# Antibody Fv mutants against a Listeria seeligeri immunoglobulin-like domain-containing protein

Target sequence: MTTGTVLLDNRVATKLTANIYNLASDQTVSRQAGTDIACVKIYVNGELKRQTNVVDGAYGIYAKDVTTKVSDEVVIVGYSSQGYECNCVIVPVSNEV

Starting Fv, numbered sequentially along each chain (H: heavy, L: light; target residues unprefixed): VH: EVQLVESGGGLVQPGGSLRLSCAASGFDFDDSYMHWVRQAPGKGLEWVAYIIPEYDLTDYADSVKGRFTISADTSKNTAYLQMNSLRAEDTAVYYCSRTPLYLDWDESDIYWGQGTLVTVSS VL: DIQMTQSPSSLSASVGDRVTITCRASQAIHKLFAWYQQKPGKAPKLLIYAADRLESGVPSRFSGSGSGTDFTLTISSLQPEDFATYYCQSLYSRGTFGQGTKVEIK

A model of the two together, with the target as the first chain:
């Protein structure tokens, strides 16, 4: 990517957010990731399921096949380019038809 | 300045009902997990329920499912716990607690109230 | 549900001792982990969040560490005001707690 990023402070650089995942209508968990976060991984009930790269401060990770119940405990974990865990965020799961 | 103030505790007979309130200020109420956590006399902390007020998304501990209902009124920044079919083992101090939807490097944004006592006895 | 198992259930220590309390989660919980101190009649007081971040206003003798399933609270030099019960908590949506560790005067 050729887009420059201005770092304001550590909280902006490692910020990680996620949408609430609606089983009835959603297919991906997505949102914003700070400039220090190079990739994100999705964990469901403690198991790593998938990862994707952060592009231009954003990510999208397909979740339809790995998140199937409202009771699933879903977390997005952000990692630096050096592999350090930068931040994580709970993904609440709903099923609103 | 953050405040969480619980109220509504008291003495109630087994099988009775009671409604707790948690009045909140100083943070984004809608963009929160609002929790109830209880502690029986001489015992540890037990998570009871949460609500995410913006989405009315709730969950409960197995020990209270079907008897307790958590709700929120975003116009009043207040969470509620409706407790029905109360049992002696529900006797506890009930705390209101807030956690954010994500953790930050510099701030926890985790808050607790002072608790309200519920006593269930004949 | 994530079960949190603390060890030990209690310990006796003297002022100045280094104290270590551990907590094990039943599954990996990443940095979604907190330590609390509680004194009788008071609400829990947050000490450590995100596994290893010190809450504002908490003395630097407290520290947290851990990865995966195993987490540790360390008090580097125990002070008289540190005799209390300590709880770990998962910061998942269902924020489950360990059973507590009581730190008593030897």
């Amino acid at each position: 990517m050729t887009t420059g990023t201005v770092l304001l402070d550590n909280r902006v650089a490692t910020k990680l957010t996620a949408n609430i995942y609606n089983l009835a209508s959603d297919q991906t968990v997505s949102r914003q990731a700070g400039t220090d976060i190079a990739c994100v991984k999705i964990y469901v009930n403690g198991e790593l399921k998938r990862q994707t790269n952060v592009v231009d401060g954003a990510y999208g990770i397909y979740a339809k096949d790995v998140t199937t119940k409202v009771s699933d405990e879903v977390v997005i974990v952000g990692y630096s380019s050096q592999g350090y865990e930068c931040n994580c965020v709970i993904v609440p799961v709903s099923n609103e038809v | 300045e953050v405040q969480l103030v619980e109220s509504g505790g008291g003495l109630v007979q087994p099988g009775g009902s009671l409604r707790l309130s948690c009045a909140a200020s100083g943070f984004d109420f809608d963009d929160s997990y609002m929790h109830w956590v209880r502690q029986a006399p001489g015992k540890g902390l037990e998570w009871v329920a949460y609500i995410i007020p913006e989405y009315d998304l709730t969950d409960y501990a197995d020990s209270v499912k079907g008897r307790f209902t958590i709700s929120a009124d975003t116009s009043k920044n207040t969470a509620y716990l409706q407790m029905n079919s109360l049992r002696a083992e529900d006797t506890a101090v009930y705390y209101c607690s807030r956690t954010p939807l994500y953790l930050d490097w510099d701030e926890s944004d985790i808050y607790w109230g002072q608790g309200t006592l519920v006593t269930v006895s004949s | 549900d994530i079960q949190m198992t603390q060890s030990p259930s209690s310990l006796s220590a003297s002022v100045g001792d280094r104290v270590t309390i551990t907590c094990r989660a039943s599954q990996a919980i990443h940095k979604l982990f907190a330590w609390y101190q509680q004194k009788p009649g008071k609400a829990p007081k947050l000490l450590i969040y995100a596994a290893d971040r010190l809450e504002s206003g908490v003395p630097s003798r407290f520290s947290g560490s851990g990865s995966g399933t195993d987490f540790t609270l360390t008090i580097s030099s125990l002070q008289p005001e540190d005799f209390a019960t300590y709880y770990c908590q998962s910061l998942y949506s269902r924020g489950t707690f360990g059973q507590g560790t009581k730190v008593e005067i030897k």

All structures and binding outcomes here were computationally predicted, not measured.

## 1. H:Y33I and L:K31V

H:Y33 grazed I90 and P92, and the backbone of L:K31 hydrogen-bonded to E85. Predicted affinity decreased sharply, so the starting design remained the parent. The mutant could not be placed confidently on the target, leaving no contacts to explain the loss.

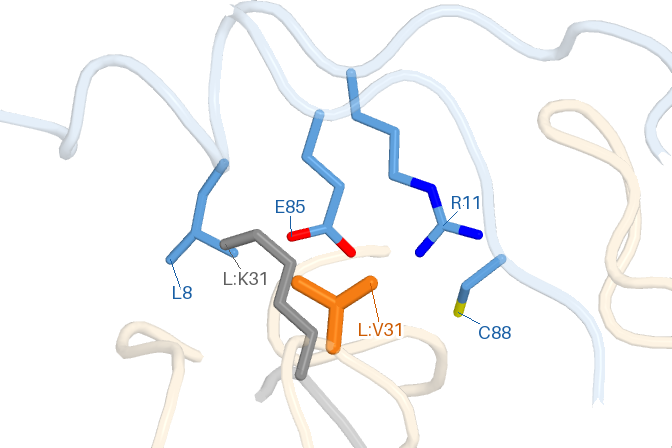
L:K31V near R11, E85 and C88, with the old side chain gray, the new one orange and target residues blue. Only one of the repeated predictions is pictured each time, with dashes for its possible hydrogen bonds; the text follows the consensus of the predictions, so the two can differ.

## 2. H:I52T and L:L91S

H:I52 packed against P92, while L:L91 brushed I90. The mutant was less likely to bind, by the model, and was dropped. H:T52 made no stable contact, L:S91 still brushed I90, and H:Y102 left T17 and V89. Smaller, polar side chains probably covered this nonpolar surface less well.

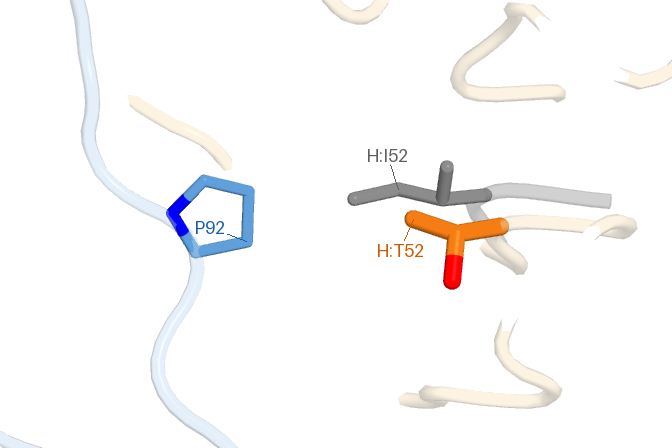
H:I52T near P92.

## 3. H:D104T and L:Y92T

H:D104 formed a salt bridge with R11, and L:Y92 lay against E73, V75 and I90. Predicted affinity increased, and this mutant became the parent.

H:T104 only grazed R11 and N87, and L:T92 kept just E73. However, L:S93 gained a hydrogen bond to E73, L:H30 reached V75, and L:D1 no longer sat near the like-charged E73. Removing the bulky ring may have let the light chain settle better.

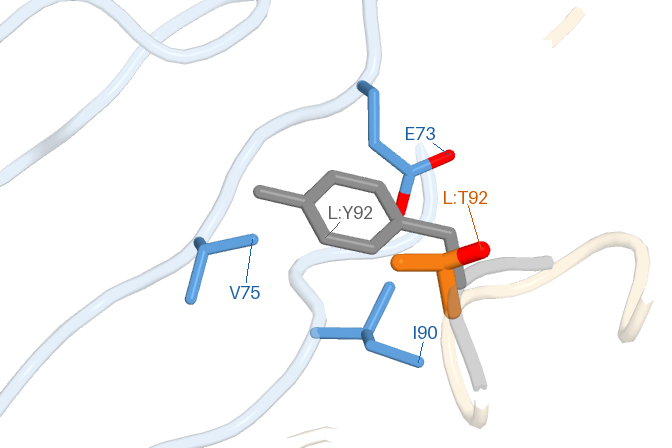
L:Y92T near E73, V75 and I90.

## 4. H:Y55R and H:L101V

H:Y55 packed on I20 and hydrogen-bonded to R31; H:L101 lightly touched V89. The pair was predicted to destabilize the complex, and the parent was kept. H:R55 retained I20 and formed a salt bridge with E96 but lacked the R31 bond, while H:V101 grazed V89 and I90. A positive charge near R31 may have been unfavorable, or the shorter valine may have fitted poorly.

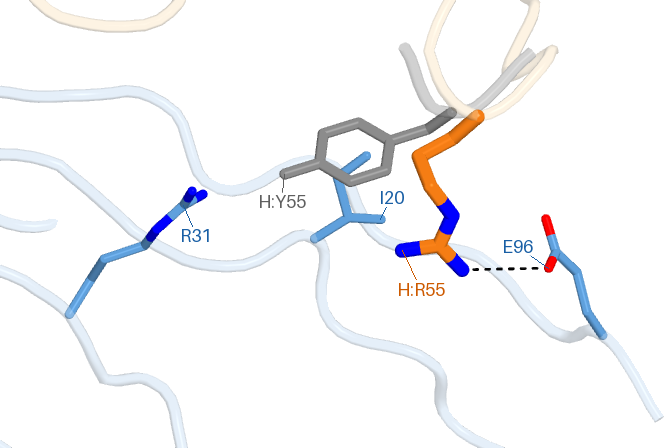
H:Y55R near I20, R31 and E96.

## 5. H:Y102Q and H:T104D

H:Y102 rested on K15 and T17, and H:T104 skimmed R11 and N87. Predicted affinity was essentially unchanged, so the parent stayed. H:Q102 kept T17 and hydrogen-bonded to the A18 backbone, H:D104 restored the R11 salt bridge, and H:L57 lost P92. The bridge was either worth little or offset by other changes.

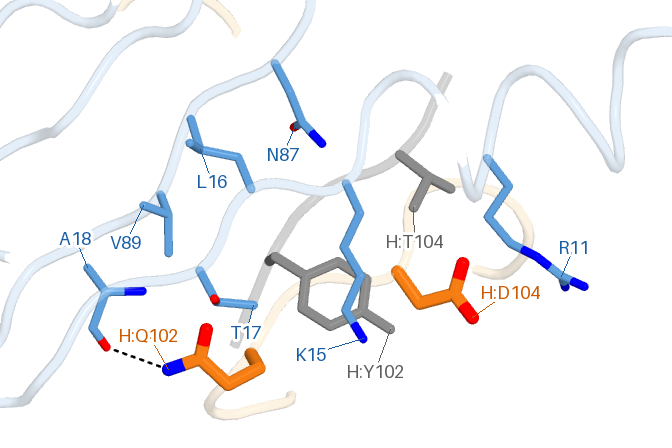
H:Y102Q and H:T104D near R11, K15, T17, A18 and N87.

## 6. H:T58A and H:E107K

Neither H:T58 nor H:E107 had a lasting target contact in the parent. By the model, the mutant was more likely to bind, and it became the new parent. Neither new residue engaged the target, so contacts did not explain the gain. Loop shape or overall charge may have contributed.

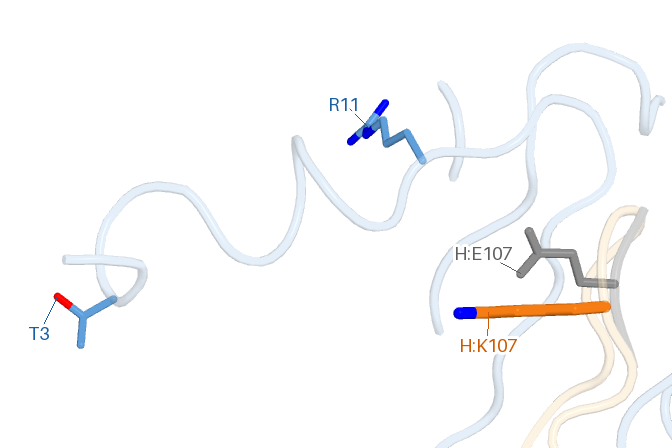
H:E107K near T3 and R11.

## 7. H:L103P and L:G95W

H:L103 hydrogen-bonded to N87 through its backbone, whereas L:G95 had no steady contact. These mutations were predicted to stabilize the complex and were carried forward. H:P103 kept the N87 bond, L:W95 stayed off the target, and H:Y102 gained packing against R31. Proline restricts backbone motion and may have held CDR-H3 in its binding shape, though the tryptophan could also have helped indirectly.

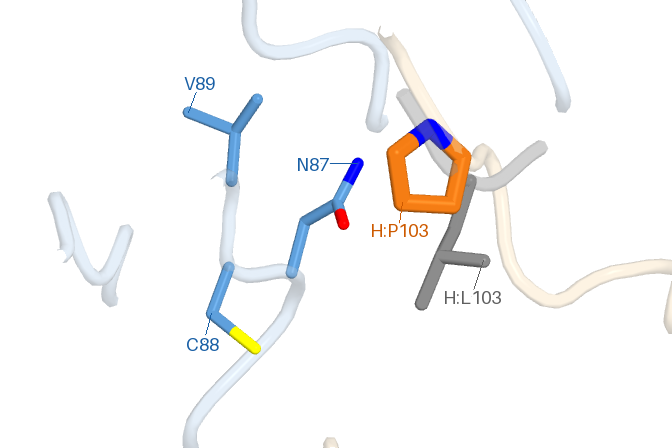
H:L103P near N87, C88 and V89.

## 8. H:D56G and L:R53K

H:D56 and L:R53 both lacked stable contacts with the target. The model found the mutant about as likely to bind as the parent, which was retained. The replacements also stayed clear of the target. H:Y102 lost its packing on R31, suggesting that this contact mattered little.

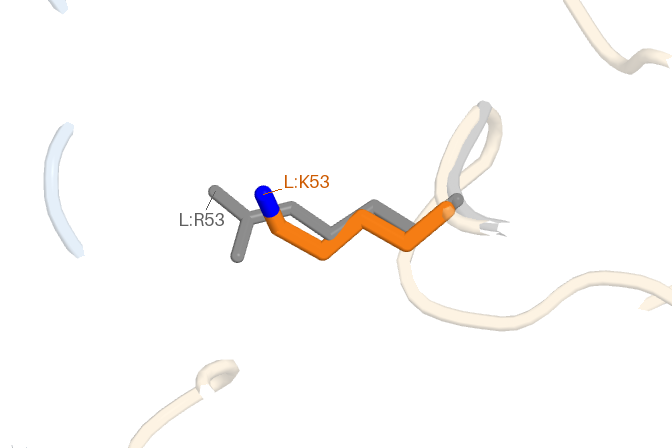
L:R53K, with no target residue close enough to be drawn.

## 9. L:Q27Y and L:L32I

L:Q27 packed against N45 and G46, and L:L32 against V75, C88 and I90. Predicted affinity decreased, and the mutant was set aside. L:Y27 touched N45 and E73. L:I32 kept leucine's partners, but L:H30 lost V75 and L:K31 lost its packing on E85. Isoleucine's branch near the backbone, or the larger tyrosine, may have displaced CDR-L1.

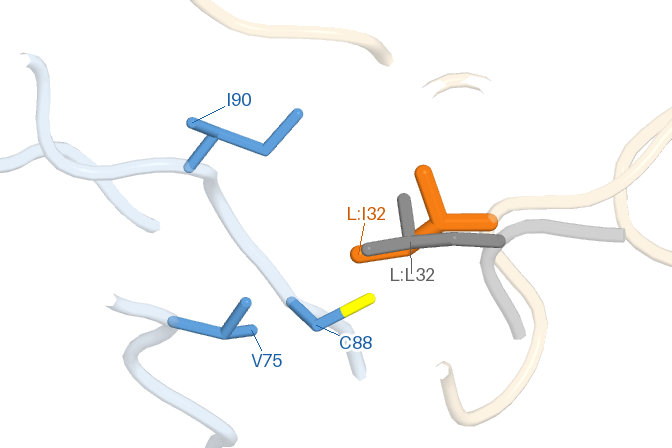
L:L32I near V75, C88 and I90.

## 10. H:T99R and L:D52S

Neither H:T99 nor L:D52 touched the target consistently. The predicted stability of the complex hardly moved, and the parent stood. H:R99 just reached I90, which offers no partner for a charge, and L:S52 remained out of contact. Both sites appeared peripheral.

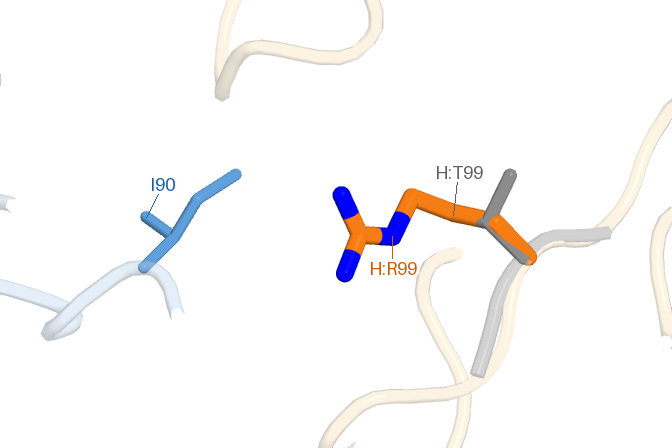
H:T99R near I90.

## 11. L:H30S and L:S93G

L:H30 covered Y43, V75 and V77, while L:S93 hydrogen-bonded to E73 through both backbone and side chain. The model rated this mutant less likely to bind, and it was not kept.

L:S30 traded the ring's packing for a hydrogen bond to E85. L:G93 only brushed E73 and I90, and L:T92 lost E73 too. The new bond probably could not repay the exposed hydrophobic patch and the lost hold on E73.

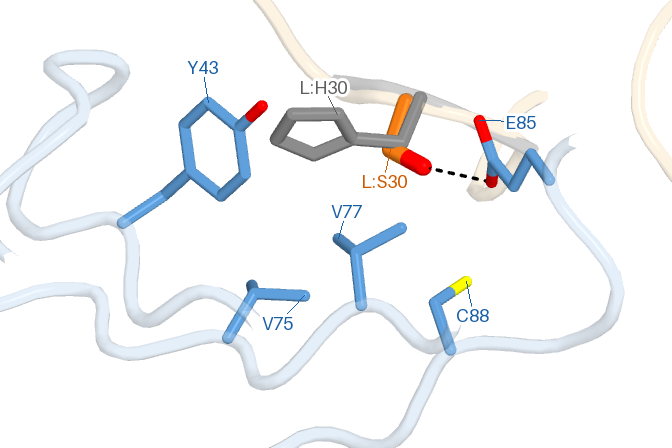
L:H30S near Y43, V75, V77 and E85.

## 12. H:Y102F and L:Q27E

H:Y102 packed on T17 and R31 and hydrogen-bonded to the latter; L:Q27 lay against N45 and G46. Predicted affinity held about level, leaving the parent in place. H:F102 lost the hydrogen bond but packed on T17, A18, R31 and V89, while L:E27 barely reached N45 and G46. The tyrosine hydroxyl seemed dispensable, perhaps because broader packing compensated.

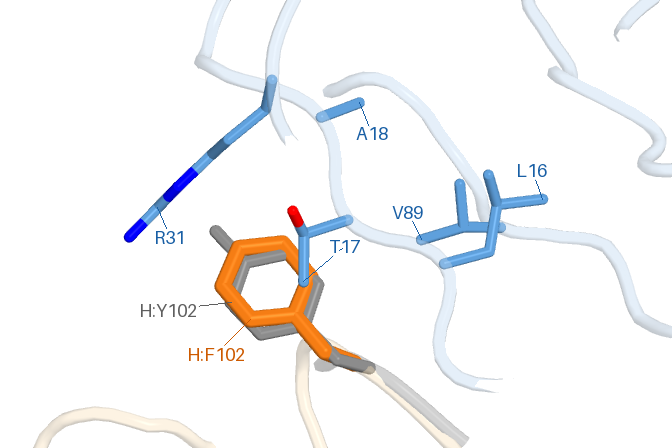
H:Y102F near T17, A18, R31 and V89.

## 13. H:Y55S and L:K31R

H:Y55 rested on I20, and L:K31 on E85. The pair had no clear effect on predicted stability and was not adopted. H:S55 hardly touched I20, but H:L57 picked up I20 and S94, and H:Y33 packed on P92, possibly making up for the missing ring. L:R31 preserved a long, positive side chain against the acidic E85.

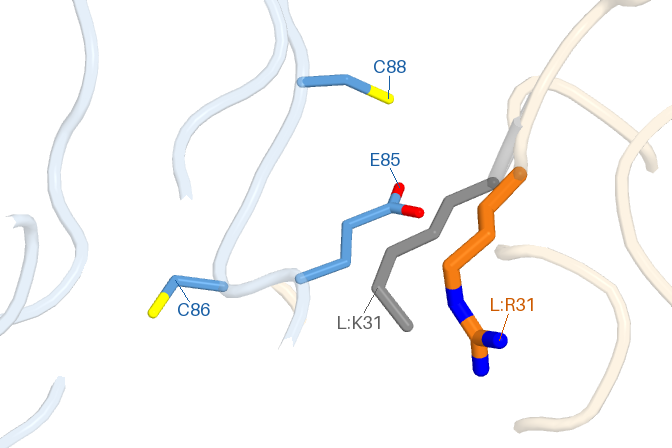
L:K31R near E85, C86 and C88.

## 14. H:Y33L and L:H30Y

H:Y33 lightly touched I90 and P92, and L:H30 sat on Y43, V75 and V77. Predicted affinity fell, so the parent was kept.

H:L33 packed on I90 and L:Y30 added C88 to histidine's partners, although L:T92 lost E73. The contacts did not readily explain the decline. Both mutants that replaced H:Y33 fared worse, hinting that its ring supports the binding loops, but each carried another mutation.

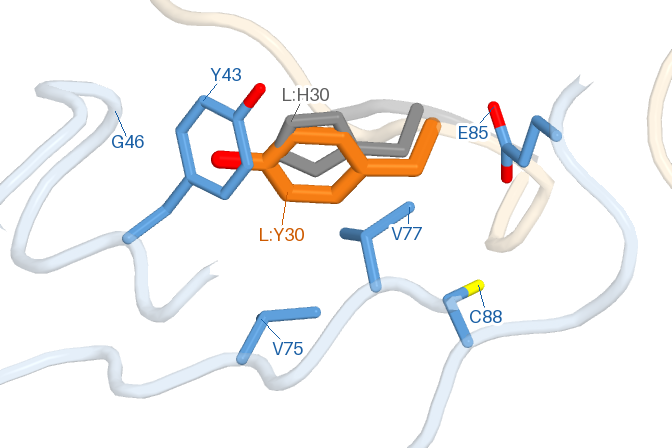
L:H30Y near Y43, V75, V77 and C88.

## 15. H:Y102F and H:P103L

H:Y102 contacted T17 and hydrogen-bonded to R31, and the H:P103 backbone bonded to N87. This combination was predicted to destabilize the complex and was discarded. H:F102 packed on T17 and V89, and H:L103 kept the N87 bond. Since H:Y102F had been tolerated in mutant 12, losing proline's rigidity was the likelier cause.

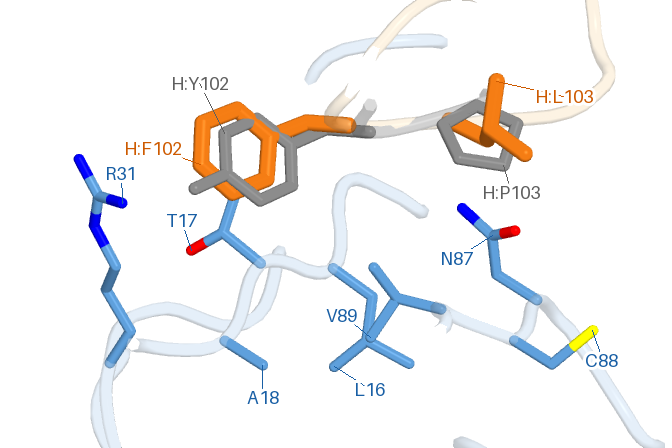
H:Y102F and H:P103L near T17, R31, N87 and V89.

## 16. L:L32V and L:L91F

L:L32 packed against V75, C88 and I90, and L:L91 grazed I90. The mutant was far less likely to bind, by the model, and the parent remained. L:V32 reached only I90, L:F91 gained nothing, and L:H30 lost V75. Valine was probably too short to fill the hydrophobic patch, though phenylalanine may also have crowded neighboring loops.

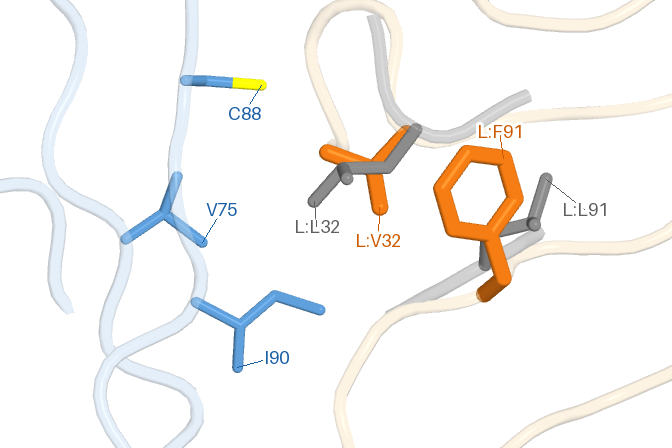
L:L32V and L:L91F near V75, C88 and I90.

## 17. H:Y55W and H:Y102W

H:Y55 packed on I20, while H:Y102 engaged T17 and R31. Predicted affinity stayed about the same, and the parent was retained. H:W55 covered I20 and P92, and H:W102 covered T17, A18 and V89. Meanwhile, H:W105 lost its hydrogen bond to N87 and L:L32 lost I90, which may have cancelled any benefit from the larger rings.

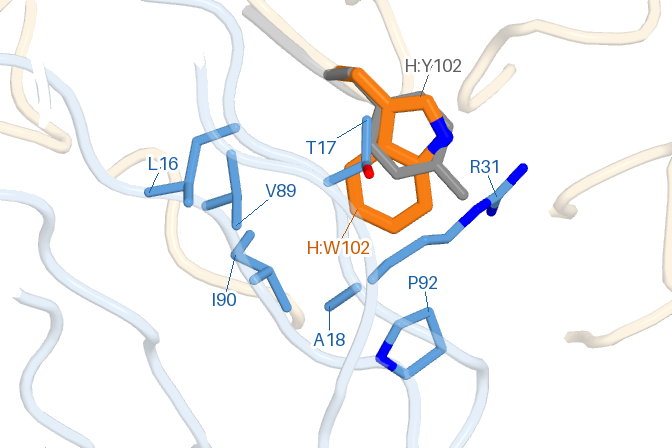
H:Y102W near T17, A18, R31 and V89.

## The best design

Mutant 7 was the best overall, with a confidently modelled interface and a large increase in predicted affinity over the start. It carried H:T58A, H:L103P, H:D104T, H:E107K, L:Y92T and L:G95W.

Final sequence: VH: EVQLVESGGGLVQPGGSLRLSCAASGFDFDDSYMHWVRQAPGKGLEWVAYIIPEYDLADYADSVKGRFTISADTSKNTAYLQMNSLRAEDTAVYYCSRTPLYPTWDKSDIYWGQGTLVTVSS VL: DIQMTQSPSSLSASVGDRVTITCRASQAIHKLFAWYQQKPGKAPKLLIYAADRLESGVPSRFSGSGSGTDFTLTISSLQPEDFATYYCQSLTSRWTFGQGTKVEIK

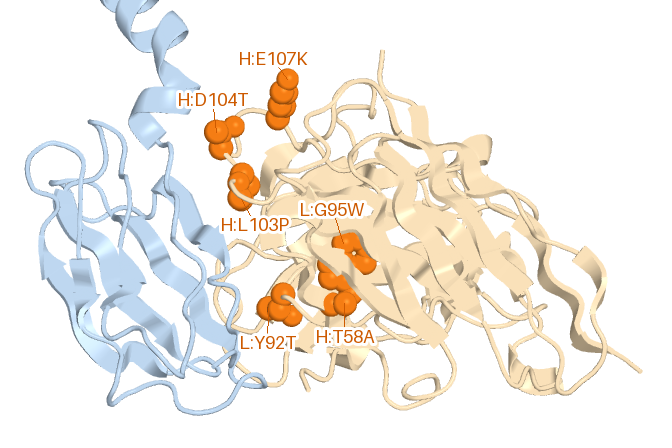
The final complex, with the target pale blue, the binder pale orange and side chains that differ from the start as orange spheres.

## What the predictions favor

Because mutations came in pairs, individual preferences remain inferences. In the light chain, the predictions favor L:H30 and L:L32 over the hydrophobic patch of Y43, V75, V77, C88 and I90. They also favor a long, positive side chain at L:31 beside E85, and compact, polar L:T92 and L:S93 against E73.

In the heavy chain, they favor nonpolar H:I52 and H:L57 on P92, and a rigid H:P103 hydrogen-bonding to N87 alongside H:W105. H:D106 formed a salt bridge with R11 but was never varied, while a bridge from H:104 appeared optional. H:102 tolerated glutamine and other aromatic rings, and H:55 tolerated serine and tryptophan.

The predictions argue against shortening or reshaping L:L32, replacing H:Y33, L:H30 or L:L91, putting arginine at H:55, or stripping the hydrogen bonds to E73. Extra packing or a new salt bridge did not reliably raise predicted affinity, and some gains came with no new contact at all.